# Side-chain swaps in a minibinder for a DUF1292 domain-containing protein

The target is a DUF1292 domain-containing protein.

Target sequence: MQITTASLIVNPCDDEYDDMALLCCHSEDGELFSLTRFPDENEVEITIRDDKTHTVSSLKVTFSAERLLVEIDPADGNELDGHKVFEIHHSTSADELRDVEETLQIILENVGTYVSEIA

Starting binder: EEKRQRLTMSVPKNDNRYVFFIRVLKDEDDGIYRVKVKAIKINKDGSSDDIKTFSFTFDFPADFLDDDDDDDDLKELMKLIAELVVELLQ

Backbone model:
Amino acid sequence: MQITTASLIVNPCDDEYDDMALLCCHSEDGELFSLTRFPDENEVEITIRDDKTHTVSSLKVTFSAERLLVEIDPADGNELDGHKVFEIHHSTSADELRDVEETLQIILENVGTYVSEIA
Amino acid sequence: EEKRQRLTMSVPKNDNRYVFFIRVLKDEDDGIYRVKVKAIKINKDGSSDDIKTFSFTFDFPADFLDDDDDDDDLKELMKLIAELVVELLQ
Repeated sequence: MQITTASLIVNPCDDEYDDMALLCCHSEDGELFSLTRFPDENEVEITIRDDKTHTVSSLKVTFSAERLLVEIDPADGNELDGHKVFEIHHSTSADELRDVEETLQIILENVGTYVSEIA
Repeated sequence: EEKRQRLTMSVPKNDNRYVFFIRVLKDEDDGIYRVKVKAIKINKDGSSDDIKTFSFTFDFPADFLDDDDDDDDLKELMKLIAELVVELLQ
């Protein structure tokens, strides 16, 4: 699944909502993609196409200045319209890339693999 | 049976988008549903100056809705909550 977005919206710890860590964006067609993590859970919640949500206990995320790549097990893809790879092309400003990276590390802690291509 | 209900959704309204995270927890001791809502208002023009967030928590008694196990009715209630919040945040 490929998505183009202007920027990635992140919150590493929402202390008004059970310390949820969040990454989300909207495609050019206006469809939601999000990753959320609650620190006491061992799963990451993925939402696509505004309201299709599934939790995964394993994923790999690769992040660069131009791309966010999310890879999940094929079995989890059955609940997300058969998609097991999500490629998000983004134009997040350089000043925000470190905040996105820090949030991703929190989201993936003890659940997923994080690969930084920023440095 | 004691499954948590969760809904994440995006609602476009006028020139904004609203992203909702809604969780419903059932307190097994008292039969109370606790609803936790996080809403994020995002300007469609791409301006980050208009990103606003809101959080709400409220309870209602589960026996008020003669709990005949219709998960679709609870999901529809969560959607109506989201639409009401959009109107309140206008």

All structures and effects on binding described here come from computer prediction, not from experiment.

## The binder's first three strands

Does K38S, in strand 3, reduce the binder's predicted affinity?

Result: Yes, it reduces it. The binder's Lys38 forms a salt bridge with target Asp14 and rests against target Tyr17. The short, neutral serine holds neither, which probably explains the loss. The starting design remains the baseline.

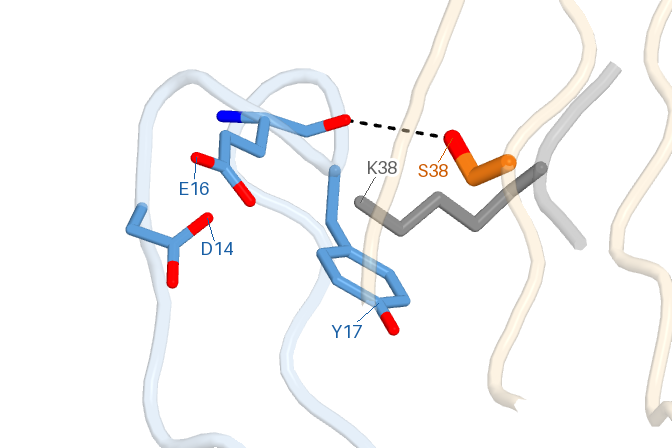
K38S beside target Asp14, Glu16 and Tyr17, with the old side chain in gray, the new one in orange and target residues in blue. These views use one predicted model apiece and draw its polar contacts as dashes; a bond that most other predictions lack is treated as absent in the text.

Do R6K and R17L together weaken or strengthen the modelled grip?

Result: Neither, it is essentially unchanged, and the baseline stays. In strand 1, lysine keeps Arg6's salt bridge to target Glu41, loses the one to Glu45 and touches Phe38. In strand 2, leucine lies against target His26 and Leu32, whereas Arg17 meets His26 and Gly30 and hydrogen-bonds to the Gly30 backbone. Gains and losses may cancel.

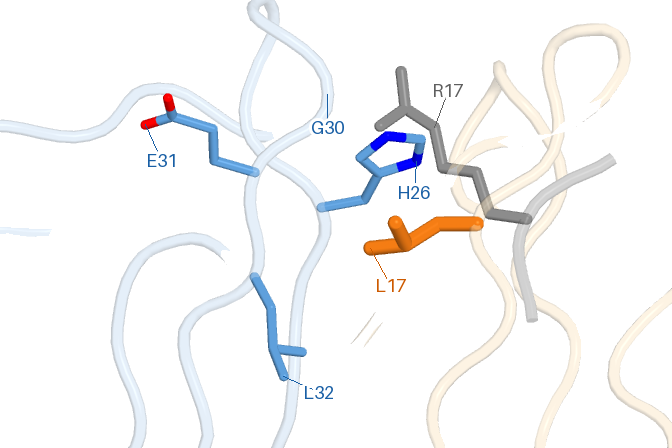
R17L near target His26, Gly30 and Leu32.

Is the candidate with T8Y and I42F predicted to bind better, worse or the same as the baseline?

Result: Worse. The binder's Thr8 hydrogen-bonds to target Glu45 and touches Thr47, while tyrosine meets Leu32 and Asp50 instead. In strand 3, phenylalanine trades Ile42's contact with target Ile9 for His26. The binder shifts its pose, suggesting that one or both rings are too bulky for the original fit.

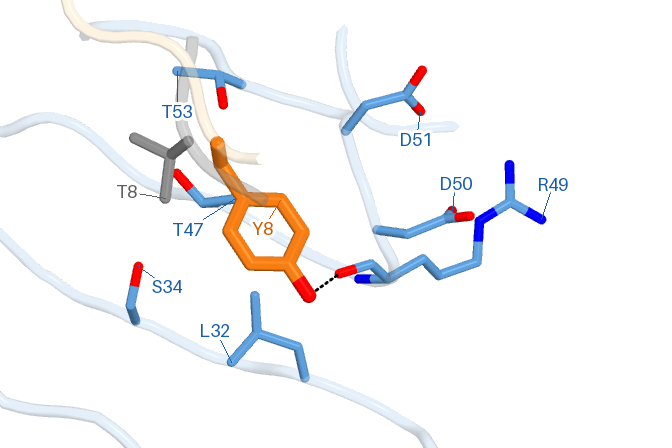
T8Y among target Leu32, Thr47 and Asp50.

## Position 17 and a binder loop

With R17W, does the binder become less sticky in the model?

Result: No, it becomes much stickier, and this candidate is the new baseline. Tryptophan gives up arginine's hydrogen bond to the target's Gly30 backbone but still lies against His26 and Gly30. Its broad, rigid ring plausibly covers this patch better than a flexible charged chain. The binder's Ser10 also settles against His26, and its Ser55 gains a hydrogen bond to target Glu16.

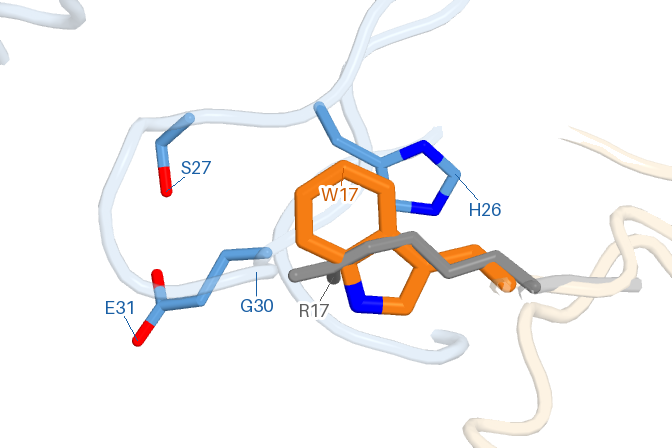
R17W beside target His26, Ser27 and Gly30.

Is S48K a predicted upgrade over the baseline?

Result: No, it is a downgrade. Ser48, in a binder loop, only grazes target Ser7 and Glu96. Lysine adds a salt bridge to Glu96 and a hydrogen bond to the target's Leu8 backbone. These look favorable, so the contacts do not explain the outcome.

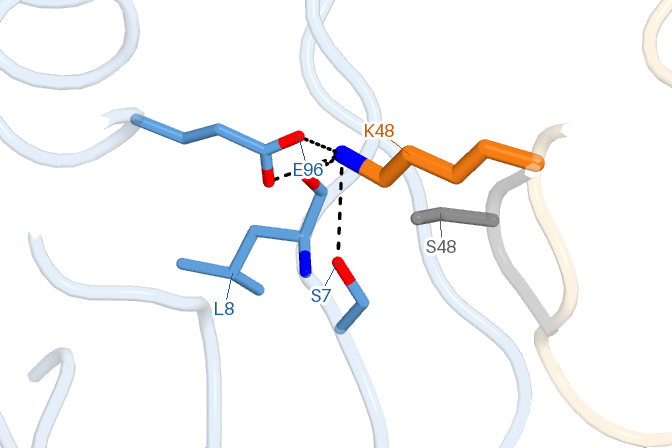
S48K near target Ser7, Leu8 and Glu96.

Does W17S compromise predicted recognition of the target?

Result: Yes, severely. Serine keeps none of tryptophan's hold on target His26 and Gly30, and the binder's Ser10 no longer nestles against His26. This patch appears to need a side chain large enough to cover it.

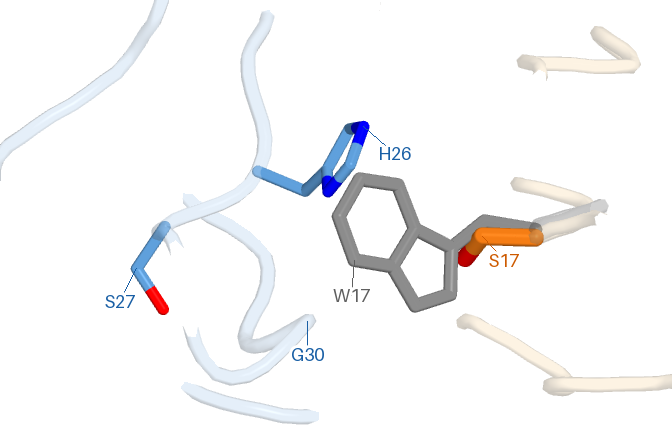
W17S near target His26, Ser27 and Gly30.

## Strands 3 and 4

Does I40V reduce the computed affinity?

Result: Yes, it reduces it. Isoleucine and the smaller valine both merely brush target Leu22 from strand 3. Elsewhere, the binder gains hydrogen bonds to target Tyr17 and loses the one from Ser55 to target Glu16. The contacts offer no clear cause.

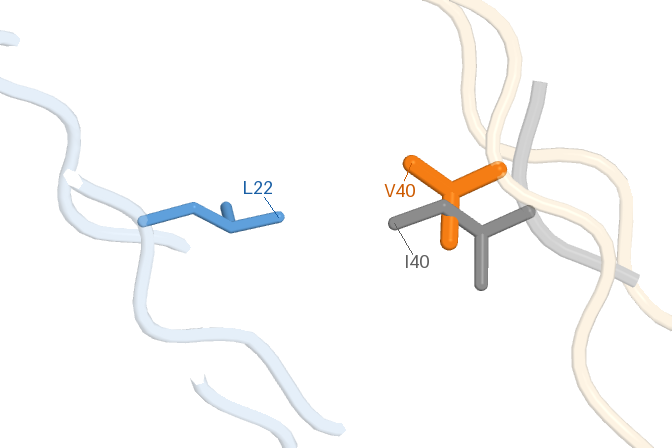
I40V next to target Leu22.

Does K36Y weaken or strengthen the predicted grip?

Result: It weakens it. The binder's Lys36 lies along target Tyr17 and pairs with Asp18. Tyrosine keeps only a neutral hydrogen bond to Asp18 and leans on target Met20 and Phe38, while the binder's Phe21 loses its backbone hydrogen bond to Tyr17. The new packing apparently cannot replace the charge pair and the hold on Tyr17.

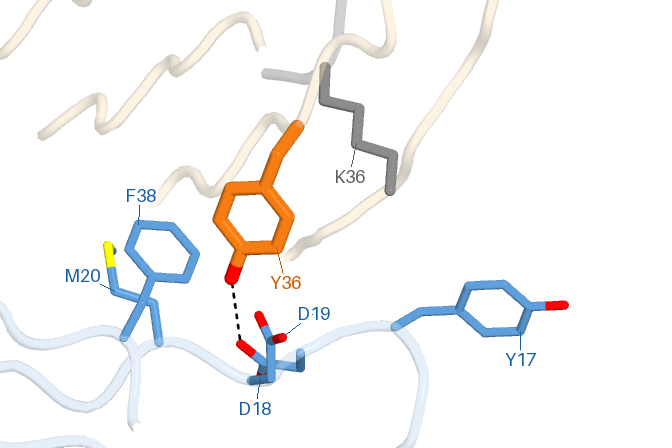
K36Y among target Tyr17, Asp18, Met20 and Phe38.

Is the candidate with I51V and S55F better, worse or the same in predicted binding?

Result: Better, and both swaps join the baseline. In a binder loop, valine preserves Ile51's contact with target Ile9. In strand 4, phenylalanine replaces Ser55's hydrogen bond to target Glu16 with packing across Asp14, Glu16 and Tyr17. The binder's Lys79 also gains a salt bridge to target Asp51, though its Lys38 loses one to Glu16. The ring's wider coverage is a plausible cause, but neither swap is tested alone.

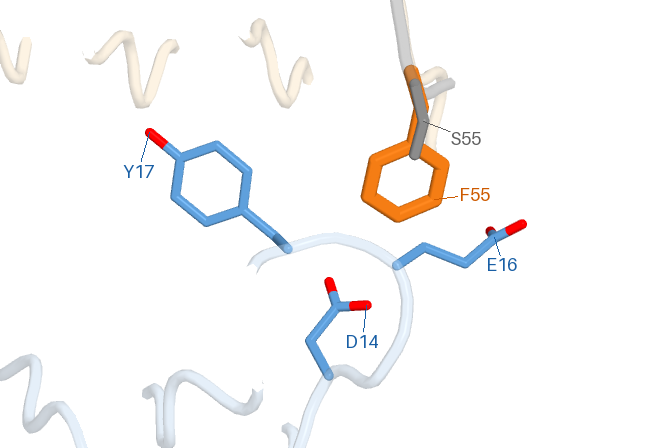
S55F beside target Asp14, Glu16 and Tyr17.

## Across the sheet and helix 2

With R6N and W17H, is the binder expected to become less sticky?

Result: Yes, far less sticky. Asparagine hydrogen-bonds to target Glu45 but gives up Arg6's salt bridges to Glu41 and Glu45 and its contact with Phe38. Histidine still meets target His26 and Gly30, but with a smaller ring and without the hydrogen bond that Trp17 now makes to the Ser27 backbone. Lost charge, lost surface or both could be responsible.

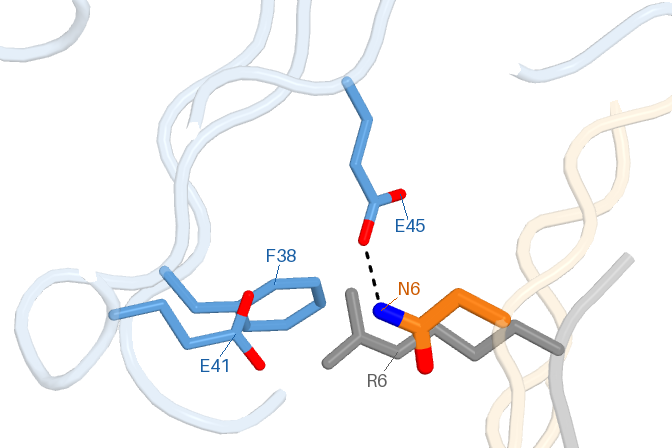
R6N near target Phe38, Glu41 and Glu45.

Are V37R and K38I together an upgrade in the model?

Result: No, they are a large downgrade. Binder position 37 hardly reaches target Tyr17 as either valine or arginine. Isoleucine at 38 touches target Tyr17 and Met20 but cannot pair with Asp14, and the binder's Phe21 stops packing against Tyr17. The missing charge pair echoes K38S, although Arg37 may add harm of its own.

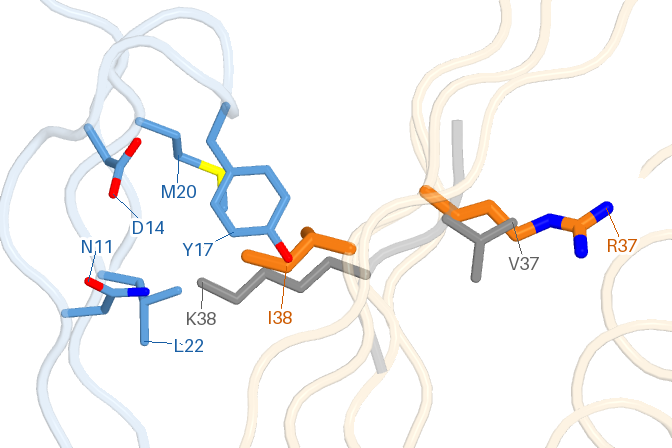
K38I and V37R near target Asp14, Tyr17 and Met20.

Does K38L alone compromise modelled recognition?

Result: Yes, recognition is compromised. Leucine retains lysine's packing against target Asp14 and Tyr17, but not the salt bridge. The binder's Phe55 also loses touch with Asp14, and its Leu7 and Lys79 with target Asp51. Serine, isoleucine and leucine all lack a positive charge, which suggests that charge matters here beyond simply filling space.

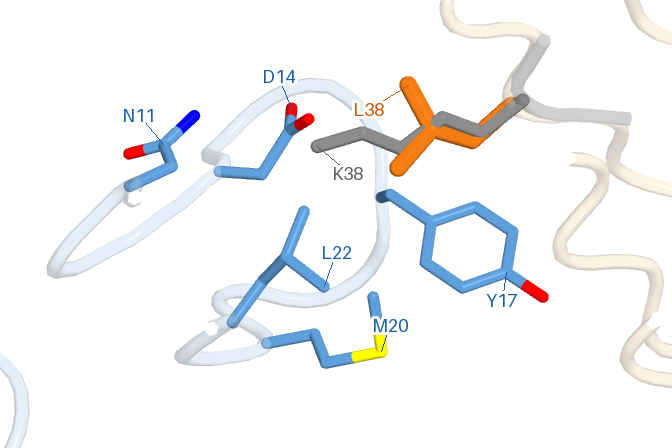
K38L beside target Asp14 and Tyr17.

Do K36R and K79D reduce the predicted affinity?

Result: Yes, sharply. Arginine keeps Lys36's salt bridge to target Asp18 but leaves Tyr17, and the binder's Ile22 and Arg23 lose their backbone hydrogen bonds to that tyrosine. In helix 2, aspartate ends Lys79's pairing with target Asp51 and may repel it. Either swap could drive the drop.

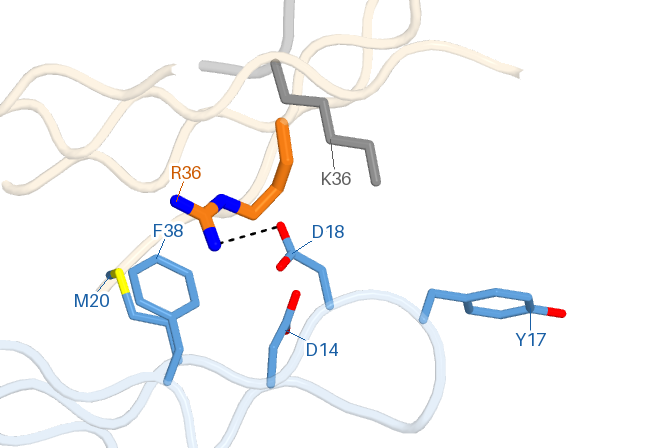
K36R near target Tyr17 and Asp18.

## Strands 1 and 2 and their surroundings

Do R23L and K44F weaken or strengthen the computed grip?

Result: They weaken it. In strand 2, leucine preserves Arg23's backbone hydrogen bond to target Tyr17 and its packing on Tyr17 and Phe38, but loses the salt bridge to Asp18. In a binder loop, phenylalanine rests on target Glu28, which Lys44 only skims. The lost bridge is a likely contributor, though both swaps remove positive charge facing an acidic target.

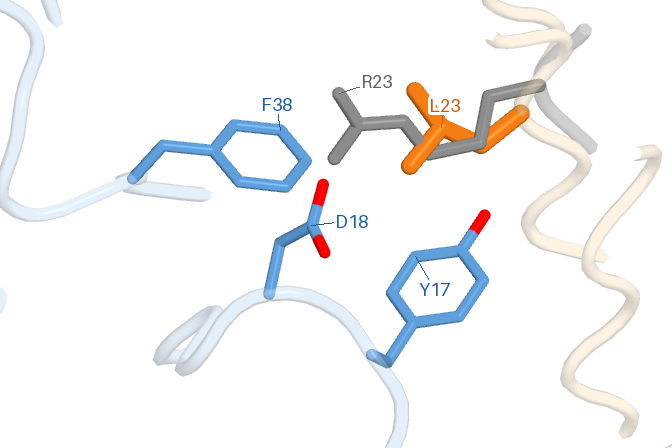
R23L among target Tyr17, Asp18 and Phe38.

Is the candidate with L7I and S10H predicted to be better, worse or the same?

Result: Far worse. In the baseline's strand 1, Leu7 touches target Asp51 and Ser10 hydrogen-bonds to target His26. Neither replacement keeps a stable contact. The binder moves, separating its Arg6 from target Glu45 and its Val19 from target Leu32. This strand may tolerate little change in shape, but the two swaps cannot be judged separately.

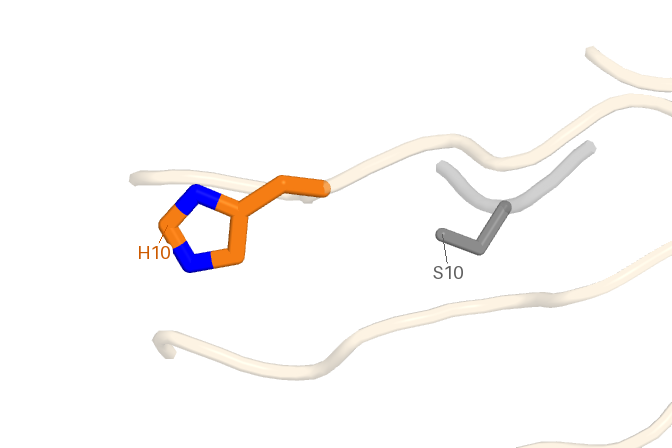
S10H, with the old binder laid onto the new pose and no target residue near enough to draw.

With W17Y and K79R, does the binder become less sticky in the prediction?

Result: No, it is about equally sticky, and the baseline stays. Tyrosine covers target His26 and Gly30 as tryptophan does, though without the hydrogen bond to the Ser27 backbone. Arginine maintains Lys79's salt bridge to target Asp51. Each swap seems to preserve the essential chemistry: a large ring and a positive charge.

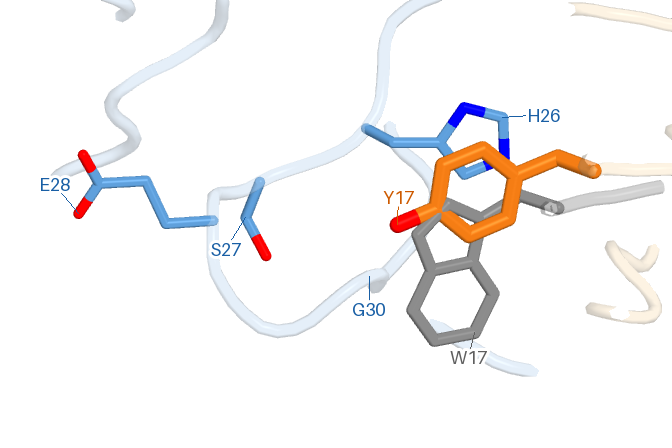
W17Y beside target His26, Ser27 and Gly30.

Are R23H and S47T a predicted upgrade?

Result: No, they are a downgrade. Histidine hydrogen-bonds to target Tyr17 and Asp18 but lacks Arg23's salt bridge and its contact with Phe38. In a binder loop, threonine loses Ser47's faint touch on target Ala6 and Ser7. As with R23L, the absent bridge to Asp18 is a plausible cause, though it is not isolated.

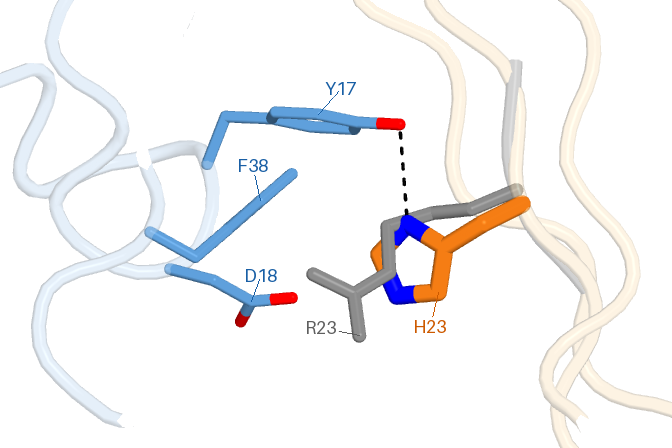
R23H near target Tyr17, Asp18 and Phe38.

## The interface as a whole

The best design carries R17W, I51V and S55F. It is predicted to bind far better than the starting binder, and its interface is modelled with confidence.

Final binder: EEKRQRLTMSVPKNDNWYVFFIRVLKDEDDGIYRVKVKAIKINKDGSSDDVKTFFFTFDFPADFLDDDDDDDDLKELMKLIAELVVELLQ

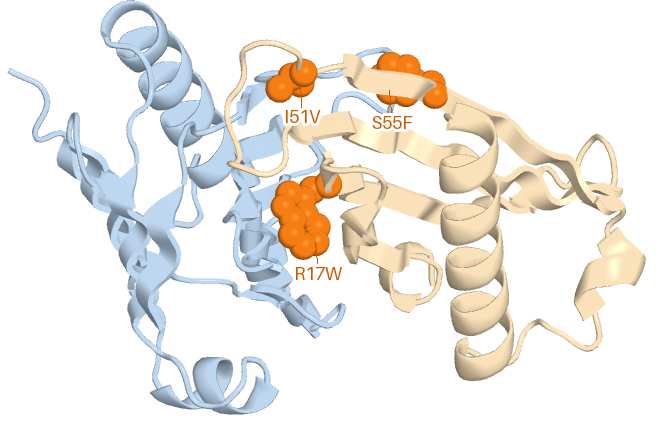
The whole final complex, with the target in pale blue, the binder in pale orange and the side chains that differ from the start as orange spheres.

The predictions favor a large aromatic side chain at binder position 17, covering target His26 and Gly30. Tryptophan has the clearest support, and tyrosine appears to serve too. Target Tyr17 is another anchor, held by the backbone of binder residues 21 to 23 and surrounded by Phe21, Arg23, Lys36, Lys38 and Phe55. Phenylalanine at 55 is favored together with valine at 51, which sits against target Ile9.

They also favor positive charges facing the target's acidic residues: binder Lys38 for Asp14, Lys36 and Arg23 for Asp18, Arg6 for Glu41 and Glu45, and lysine or arginine at 79 for Asp51, which binder Lys75 also reaches. The evidence at 6, 23 and 79 comes only from paired swaps.

The modelled results argue against neutralizing or reversing these charges, putting a small residue at 17, or trimming Ile40. Bulkier residues at 8, 10 and 42 also call for caution, since the candidates carrying them shift the pose. Finally, an extra salt bridge is no guarantee of better predicted binding, as lysine at 48 shows.